The target is an ArsR family transcriptional regulator from Sphingomonadales.

Target sequence: MQGEQVWAVDALQALGHETRLTVFRMLVKAGPDGMMAGEIAQGCGVPPSTMSHHLANLERAGLATSERESRVIRYRADYAGMRSLLGFLMEDCCQGDPRLCADFSEITACKP

Starting minibinder: MSREELREIAREFNKRRIRRRILRIMKGKASKKIVLAVIETMNYLLDLMSPEFNPEFDKVIDN

Co-folded model of the target and the binder:
């Protein structure tokens, strides 16, 4: 649980930047097809090197994935990461209330 | 109460929980404007990935 909390704090911190939040929202709206890195940089009006840094940050935070397609890199929102972050934000670690843990999977056990 | 009504109540409860936790975690780490935008983004993701919009997300809730 504490390892997940540290990761989730890092993920929220990655989103706590105007450009990175904008990029993340663009990737979510693009859906499974994603966007080429150059398209993202152009859409945000920032230099490619600056955008590359932001995309790497999102990827390290588990909020984006990348795939090399010949000479370009395509980015997509990381649905597993988004699901994990939402799960964390909706999870109550049962600090005195086990009723809030009733619908957790066996992997995310909470103390009574 | 119908199953749909229960889902709406759970969704509102989850949105309040998300807001509370983001405010606590991000307090002092980003501007208030950015923190509120992050909250809005997470609420959007919850709606996007709900069972009615994204059936795959339903497995997480039911397990």
């Amino acid at each position: 649980m504490q390892g997940e909390q540290v990761w989730a704090v890092d993920a929220l911190q990655a989103l706590g930047h105007e450009t990175r939040l904008t990029v993340f929202r663009m990737l979510v709206k693009a859906g499974p097809d994603g966007m080429m890195a150059g398209e993202i940089a152009q859409g945000c009006g920032v230099p490619p090197s600056t955008m590359s840094h932001h995309l790497a940050n999102l990827e390290r935070a588990g909020l984006a994935t990348s795939e090399r397609e010949s000479r370009v890199i395509r980015y997509r929102a990381d649905y597993a990461g988004m699901r994990s972050l939402l799960g964390f934000l909706m999870e109550d670690c049962c600090q005195g209330d086990p009723r809030l843990c009733a619908d957790f999977s066996e992997i995310t056990a909470c103390k009574p | 109460m119908s199953r749909e009504e229960l889902r709406e109540i759970a969704r509102e409860f989850n949105k309040r929980r998300i807001r509370r936790r983001i405010l606590r975690i991000m307090k002092g780490k980003a501007s208030k404007k950015i923190v509120l935008a992050v909250i809005e983004t997470m609420n959007y993701l919850l709606d996007l990935m709900s069972p009615e919009f994204n059936p795959e997300f339903d497995k997480v809730i039911d397990n």

All structures and outcomes here are computed by a prediction model, with none measured in an assay.

## Variant 1

Q: How does the starting design respond to R17H+L45Y+V60W, which adds rings to both binder helices?

A: It ranks far worse, so the start remains the running best. H17 loses the arginine's packing against target M90. Y45 reaches target Y79 but leaves F24, and W60 finds target P32 and Y79. The binder shifts, and its L46 and M49 lose hydrophobic contacts. The added bulk may disturb the fit, though no single mutation can be blamed.

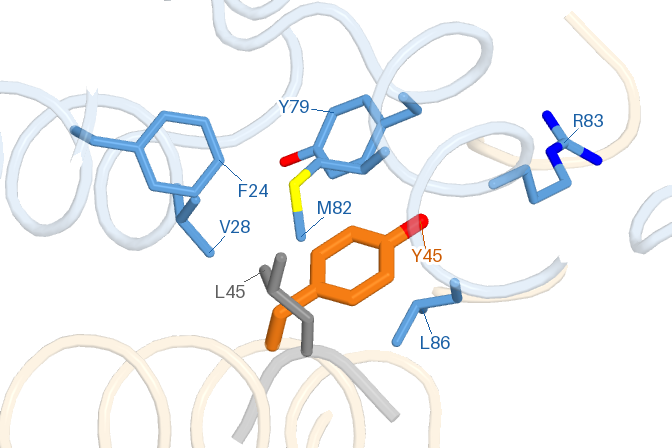
L45Y among target F24, V28, Y79, M82, R83 and L86, with the old side chain gray, the new one orange and target residues blue. Dashes in these pictures mark polar contacts in a single prediction; the text counts only contacts that most of the models share.

## Variant 2

Q: What does F57H, near the end of the binder's second helix, do?

A: The ranking hardly moves, and the start is kept. F57 only grazes target R83, and H57 has no lasting partner. The pose shifts, but this peripheral side chain seems to contribute little.

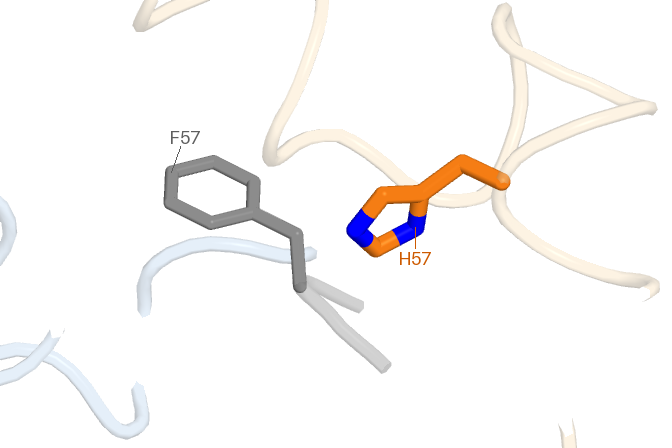
F57H, with the old binder laid onto the new pose and no target residue near enough to draw.

## Variant 3

Q: R17I+R21F+V38W makes two binder arginines hydrophobic and enlarges a valine. How does it fare?

A: It scores far below the start and is dropped. Originally, binder R17 lies against target M90, R21 against target L89 and D92, and V38 against target L15 and L21. The model cannot place the variant reliably, so there are no new contacts to interpret. Lost charge and crowding by tryptophan are both plausible causes.

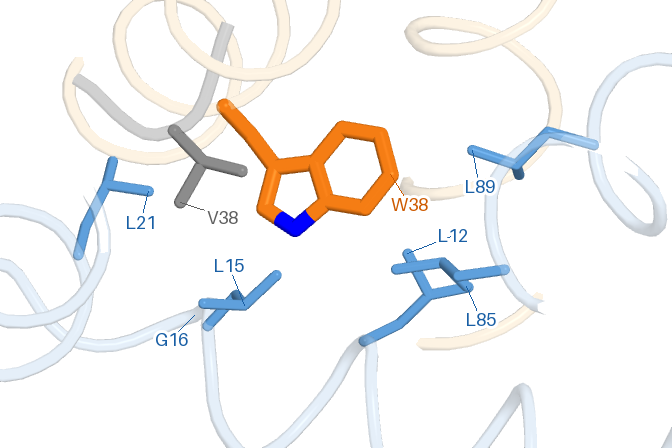
V38W with target L12, L15, G16, L21, L85 and L89.

## Variant 4

Q: What happens when N14F replaces a polar amide with an aromatic ring in the binder's first helix?

A: The modelled interaction gets stronger, and this becomes the running best. Both side chains touch target M90, but phenylalanine offers a broad nonpolar face that probably suits methionine better. As the pose adjusts, binder R17 gains a hydrogen bond to the backbone of target E91, while binder F13 leaves target L100.

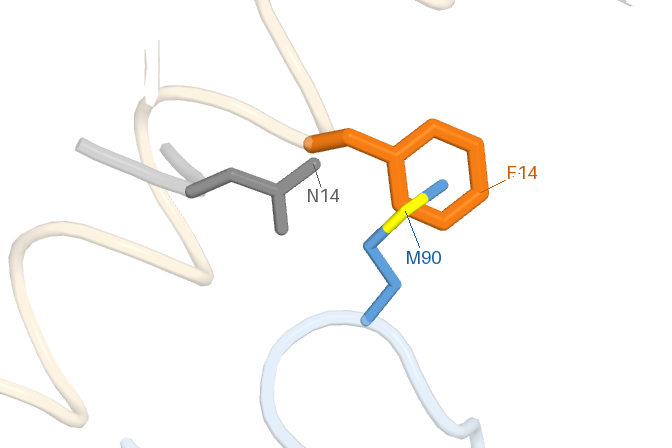
N14F beside target M90.

## Variant 5

Q: With F14 in place, how does A37E+M42L+E52D in the second helix compare?

A: It comes out behind in the prediction and is set aside. A37 only brushes target L21 and R25, whereas E37 hydrogen-bonds to R25 through its backbone. L42 keeps the methionine's contacts with target L85 and L89 and adds L86. Binder position 52 has no stable contact either way. These contacts do not explain the decline.

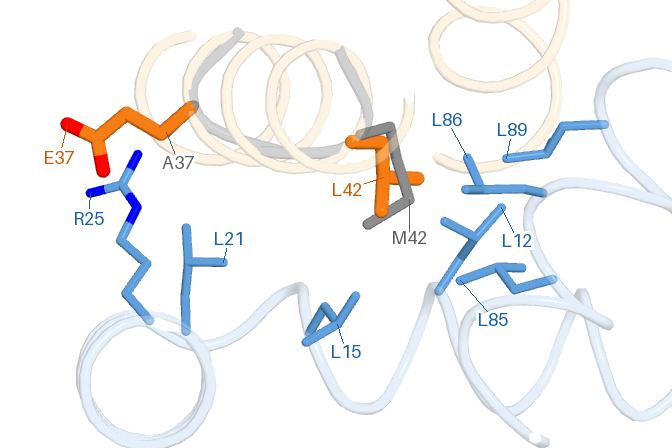
M42L and A37E with target L12, L15, L21, R25, L85, L86 and L89.

## Variant 6

Q: V38I adds one carbon to a side chain in the second helix. What is the effect?

A: It is expected to reduce affinity, so V38 stays. Either residue rests against target L15 and L21, but with isoleucine the binder shifts. Its R17 and R21 lose hydrogen bonds to the target backbone at M90 and L89 respectively, although R21 gains a salt bridge to target E91. The site seems to have little spare room.

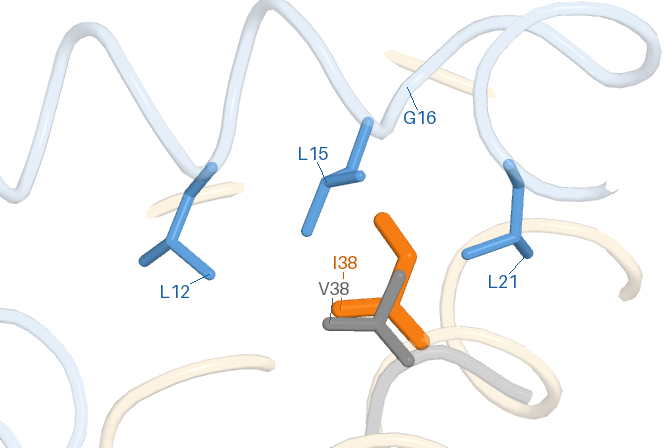
V38I beside target L12, L15, G16 and L21.

## Variant 7

Q: How does M42L fare on its own?

A: It ranks worse, and M42 is retained. Leucine again adds target L86 to L85 and L89, but the pose moves and binder R17 loses its hydrogen bond to the backbone of target M90. Flexible, unbranched methionine may fit among these leucines more easily than a branched side chain.

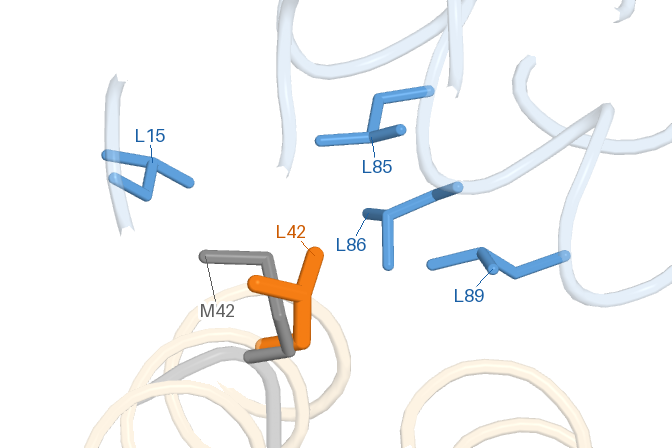
M42L among target L15, L85, L86 and L89, with the old binder laid onto the new pose.

## Variant 8

Q: What follows when F14Y adds a hydroxyl to the binder's ring?

A: The prediction is about level, and F14 stays. Tyrosine keeps the packing against target M90, suggesting that the ring matters and the hydroxyl is tolerated. A new salt bridge between binder D58 and target R83 brings no evident net gain.

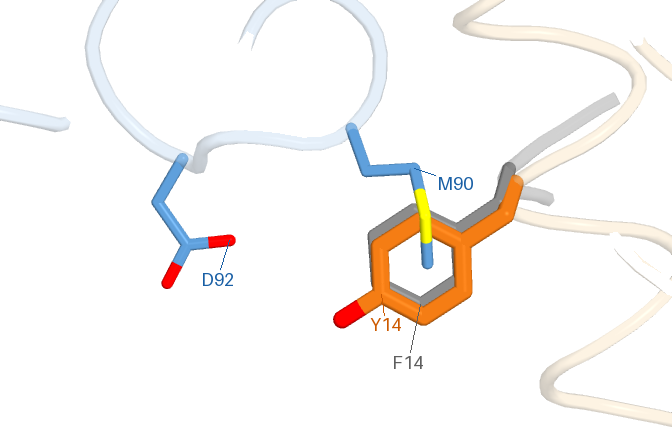
F14Y beside target M90 and D92.

## Variant 9

Q: A37M puts a long nonpolar side chain on the second helix. How does it rank?

A: It scores below the running best and is not kept. Methionine settles against target L21, which alanine only skims. However, the binder shifts, its T41 loses that same leucine, and its R17 loses the hydrogen bond to the backbone of target E91. The new contact appears to come at the expense of existing ones.

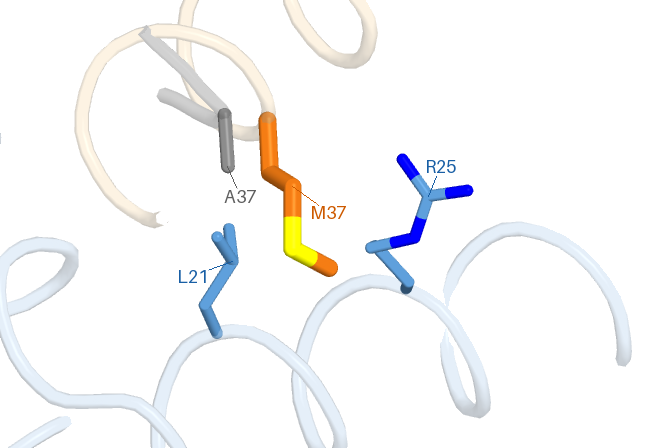
A37M beside target L21 and R25.

## Variant 10

Q: What comes of R17D+R24Y+I34M, which includes a charge reversal in the first helix?

A: The modelled interaction gets weaker, and the running best stands. Binder R17 had formed salt bridges with target D92 and E106 and hydrogen bonds to the backbone of M90 and E91. D17 instead puts a negative charge beside the negative D92. Y24 loses the arginine's contact with target R99, while M34 extends from target G16 to H17, E18 and L21. Repulsion is a likely contributor, but this variant does not isolate it.

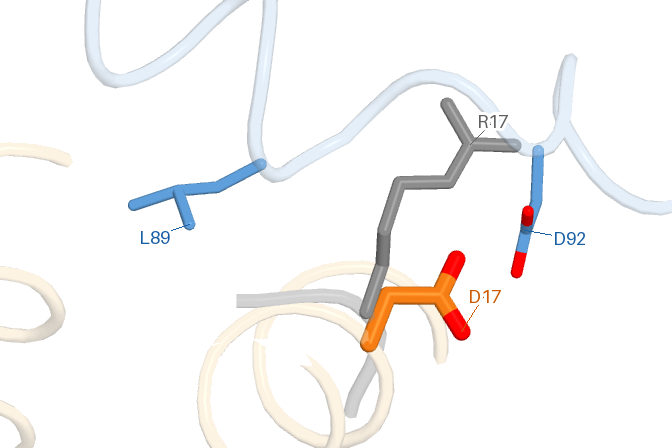
R17D near target L89 and D92, with the old binder overlaid on the new pose.

## Variant 11

Q: How does F14V, a smaller and branched hydrophobic residue, compare?

A: Valine comes out behind in the prediction and is discarded. It still touches target M90 and adds F104 in a shifted pose, but binder R17 loses both its packing and its hydrogen bond with M90. Hydrophobicity alone seems insufficient at position 14.

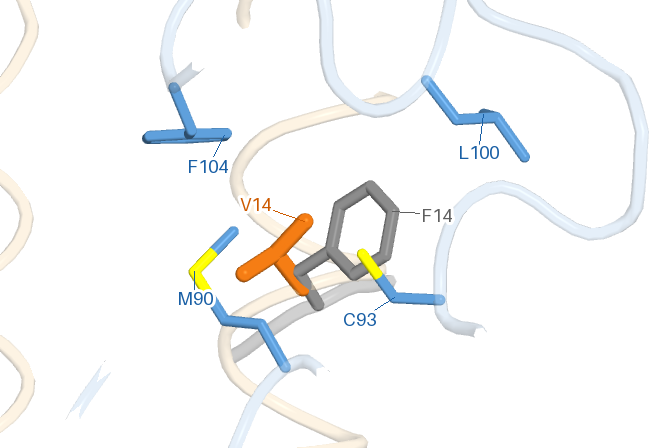
F14V with target M90, C93, L100 and F104, the old binder overlaid on the new pose.

## Variant 12

Q: What about F14M, with a longer and more flexible side chain?

A: This ranks worse, leaving F14 in place. M14 reaches target M90, C101 and F104, yet the binder moves, and its R17 and R21 lose hydrogen bonds to the target backbone from L89 to E91. Since phenylalanine and tyrosine outrank asparagine, valine and methionine, the position appears to favor an aromatic ring.

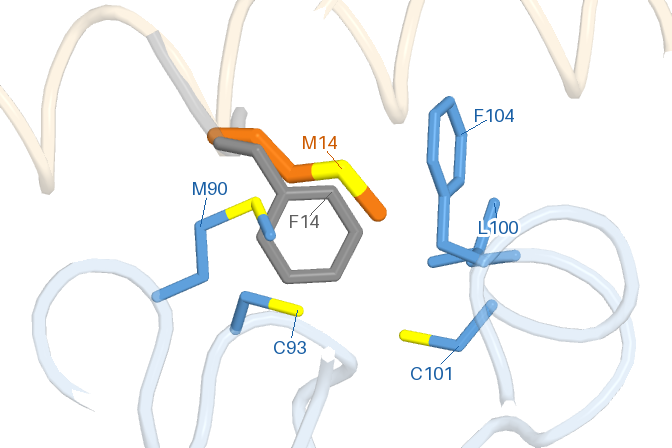
F14M with target M90, C93, L100, C101 and F104, the old binder laid onto the new pose.

## Variant 13

Q: I18F+I34L+V38I reshapes hydrophobic side chains on both helices. What is the result?

A: The combination is expected to reduce affinity and is not carried forward. F18 adds target L86 to L89 and M90, L34 spreads from target G16 to H17, E18 and L21, and I38 keeps the valine's partners. In the shifted pose, binder R21 loses its hydrogen bond to the backbone of target L89. V38I is unfavorable alone, so the effects of the other two remain uncertain.

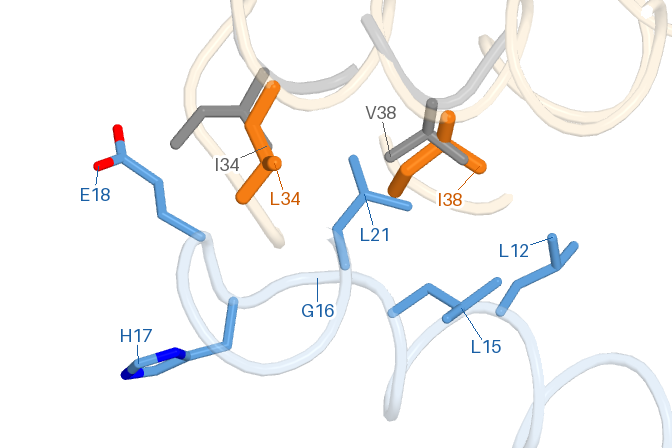
I34L and V38I with target L12, L15, G16, H17, E18 and L21, the old binder overlaid on the new pose.

## Variant 14

Q: What does R17I do as a single mutation?

A: It weakens the modelled interaction, so R17 remains. Isoleucine touches target C93 in a shifted pose, but its side chain cannot reproduce the salt bridges to target D92 and E106 or the hydrogen bonds to the backbone. This acidic region probably needs a polar, positive partner.

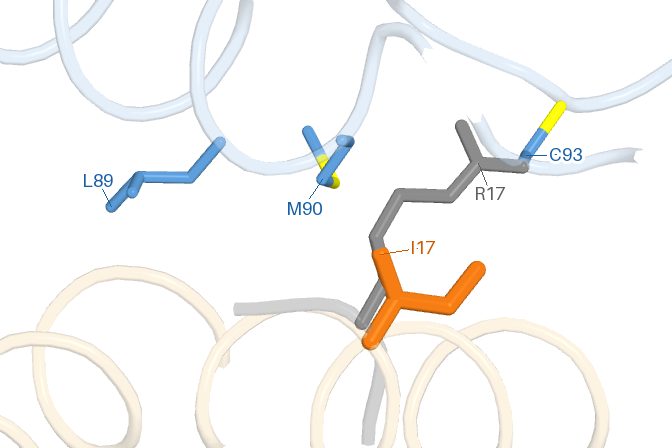
R17I near target L89, M90 and C93, with the old binder laid onto the new pose.

## Variant 15

Q: How does the design take V38Y, an aromatic ring in the second helix?

A: It falls far behind in the prediction, and valine is kept. Y38 lies against target L12, L15 and G16 and hydrogen-bonds to the backbone of L12, but leaves target L21. The pose changes, binder L46 comes off target M90, and binder R21 loses its bond to the backbone of target L89. Together with V38I, this suggests a site best filled by a small side chain.

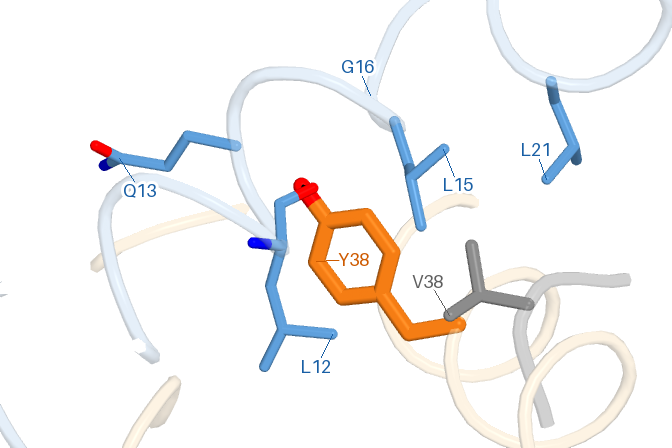
V38Y among target L12, Q13, L15, G16 and L21.

## Variant 16

Q: R17K exchanges one positive side chain for another. Where does it rank?

A: Lysine scores below arginine, which stays. K17 keeps the salt bridge to target D92 but loses the one to E106, along with the hydrogen bonds to the backbone of M90 and E91. Charge alone seems inadequate, perhaps because arginine's broad guanidinium group can engage several partners at once.

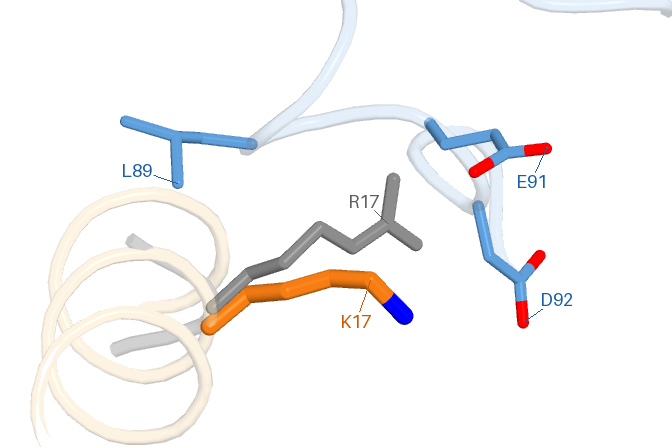
R17K near target L89, E91 and D92, with the old binder overlaid on the new pose.

## Variant 17

Q: What happens with R17N, a short, neutral hydrogen-bond donor?

A: The variant ranks worse and is dropped. N17 bonds to the backbone of target L89, while binder R21 loses its own bond there, and the salt bridges at position 17 disappear. Asparagine apparently lacks the reach and charge to stand in for arginine.

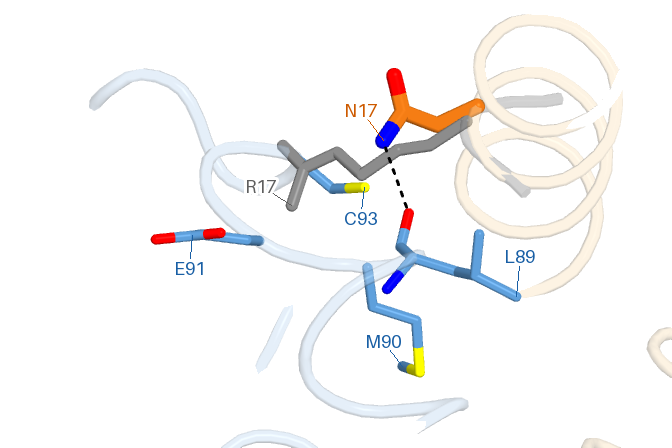
R17N near target L89, M90, E91 and C93, with the old binder laid onto the new pose.

## Variant 18

Q: How does I18M+E52D+N54I, with one mutation in the first helix and two in the second, fare?

A: It is expected to enhance affinity and becomes the running best. M18 keeps the isoleucine's contacts with target L89 and M90 and also reaches L86. D52 only grazes target R83, and position 54 still has no lasting partner. Between them, binder F53 newly settles against target R83, L86 and M90. Fuller coverage of this patch may explain the gain, but no mutation can be credited individually.

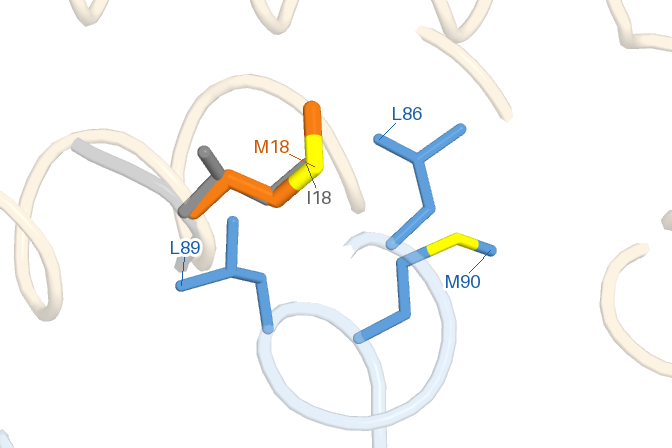
I18M beside target L86, L89 and M90.

## What the target wants

The best design overall carries N14F+I18M+E52D+N54I. It ranks far better than the start, and its interface is predicted with confidence.

Final sequence: MSREELREIAREFFKRRMRRRILRIMKGKASKKIVLAVIETMNYLLDLMSPDFIPEFDKVIDN

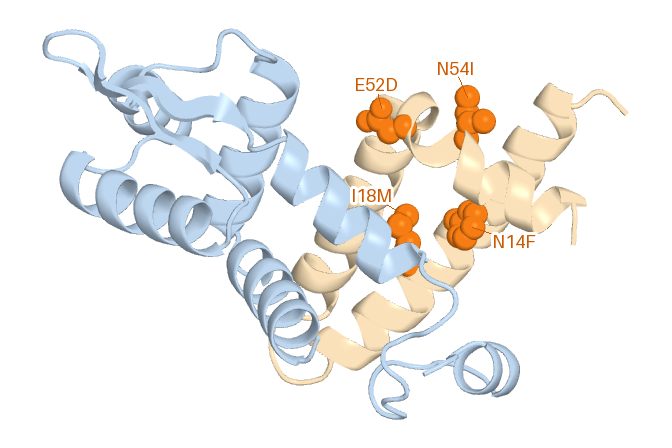
The final complex, with the target pale blue, the binder pale orange and side chains that differ from the start as orange spheres.

The predictions favor hydrophobic cover over target L85, L86, L89 and M90. On the binder, this means an aromatic ring at 14 and methionine over leucine at 42, joined in the best design by M18, I22, L46 and F53. Binder L45 and M49 extend the packing to target F24, V28 and M82, while binder I25 and M26 cover target L12.

They also favor arginine at binder position 17, which pairs with target D92 and, together with binder R21, hydrogen-bonds to the target backbone from F88 to E91. In the final model, binder E40 and T41 engage target R25, and binder R20 and E56 pair with target E106 and R83 respectively, although no variant tests these positions.

Near target L15 and L21, the predictions prefer small side chains, A37 and V38 on the binder. They argue against enlarging either, replacing R17 or giving up the ring at 14. Extra local contacts often accompany a weaker predicted interaction when the binder's arginines lose their hydrogen bonds to the target backbone.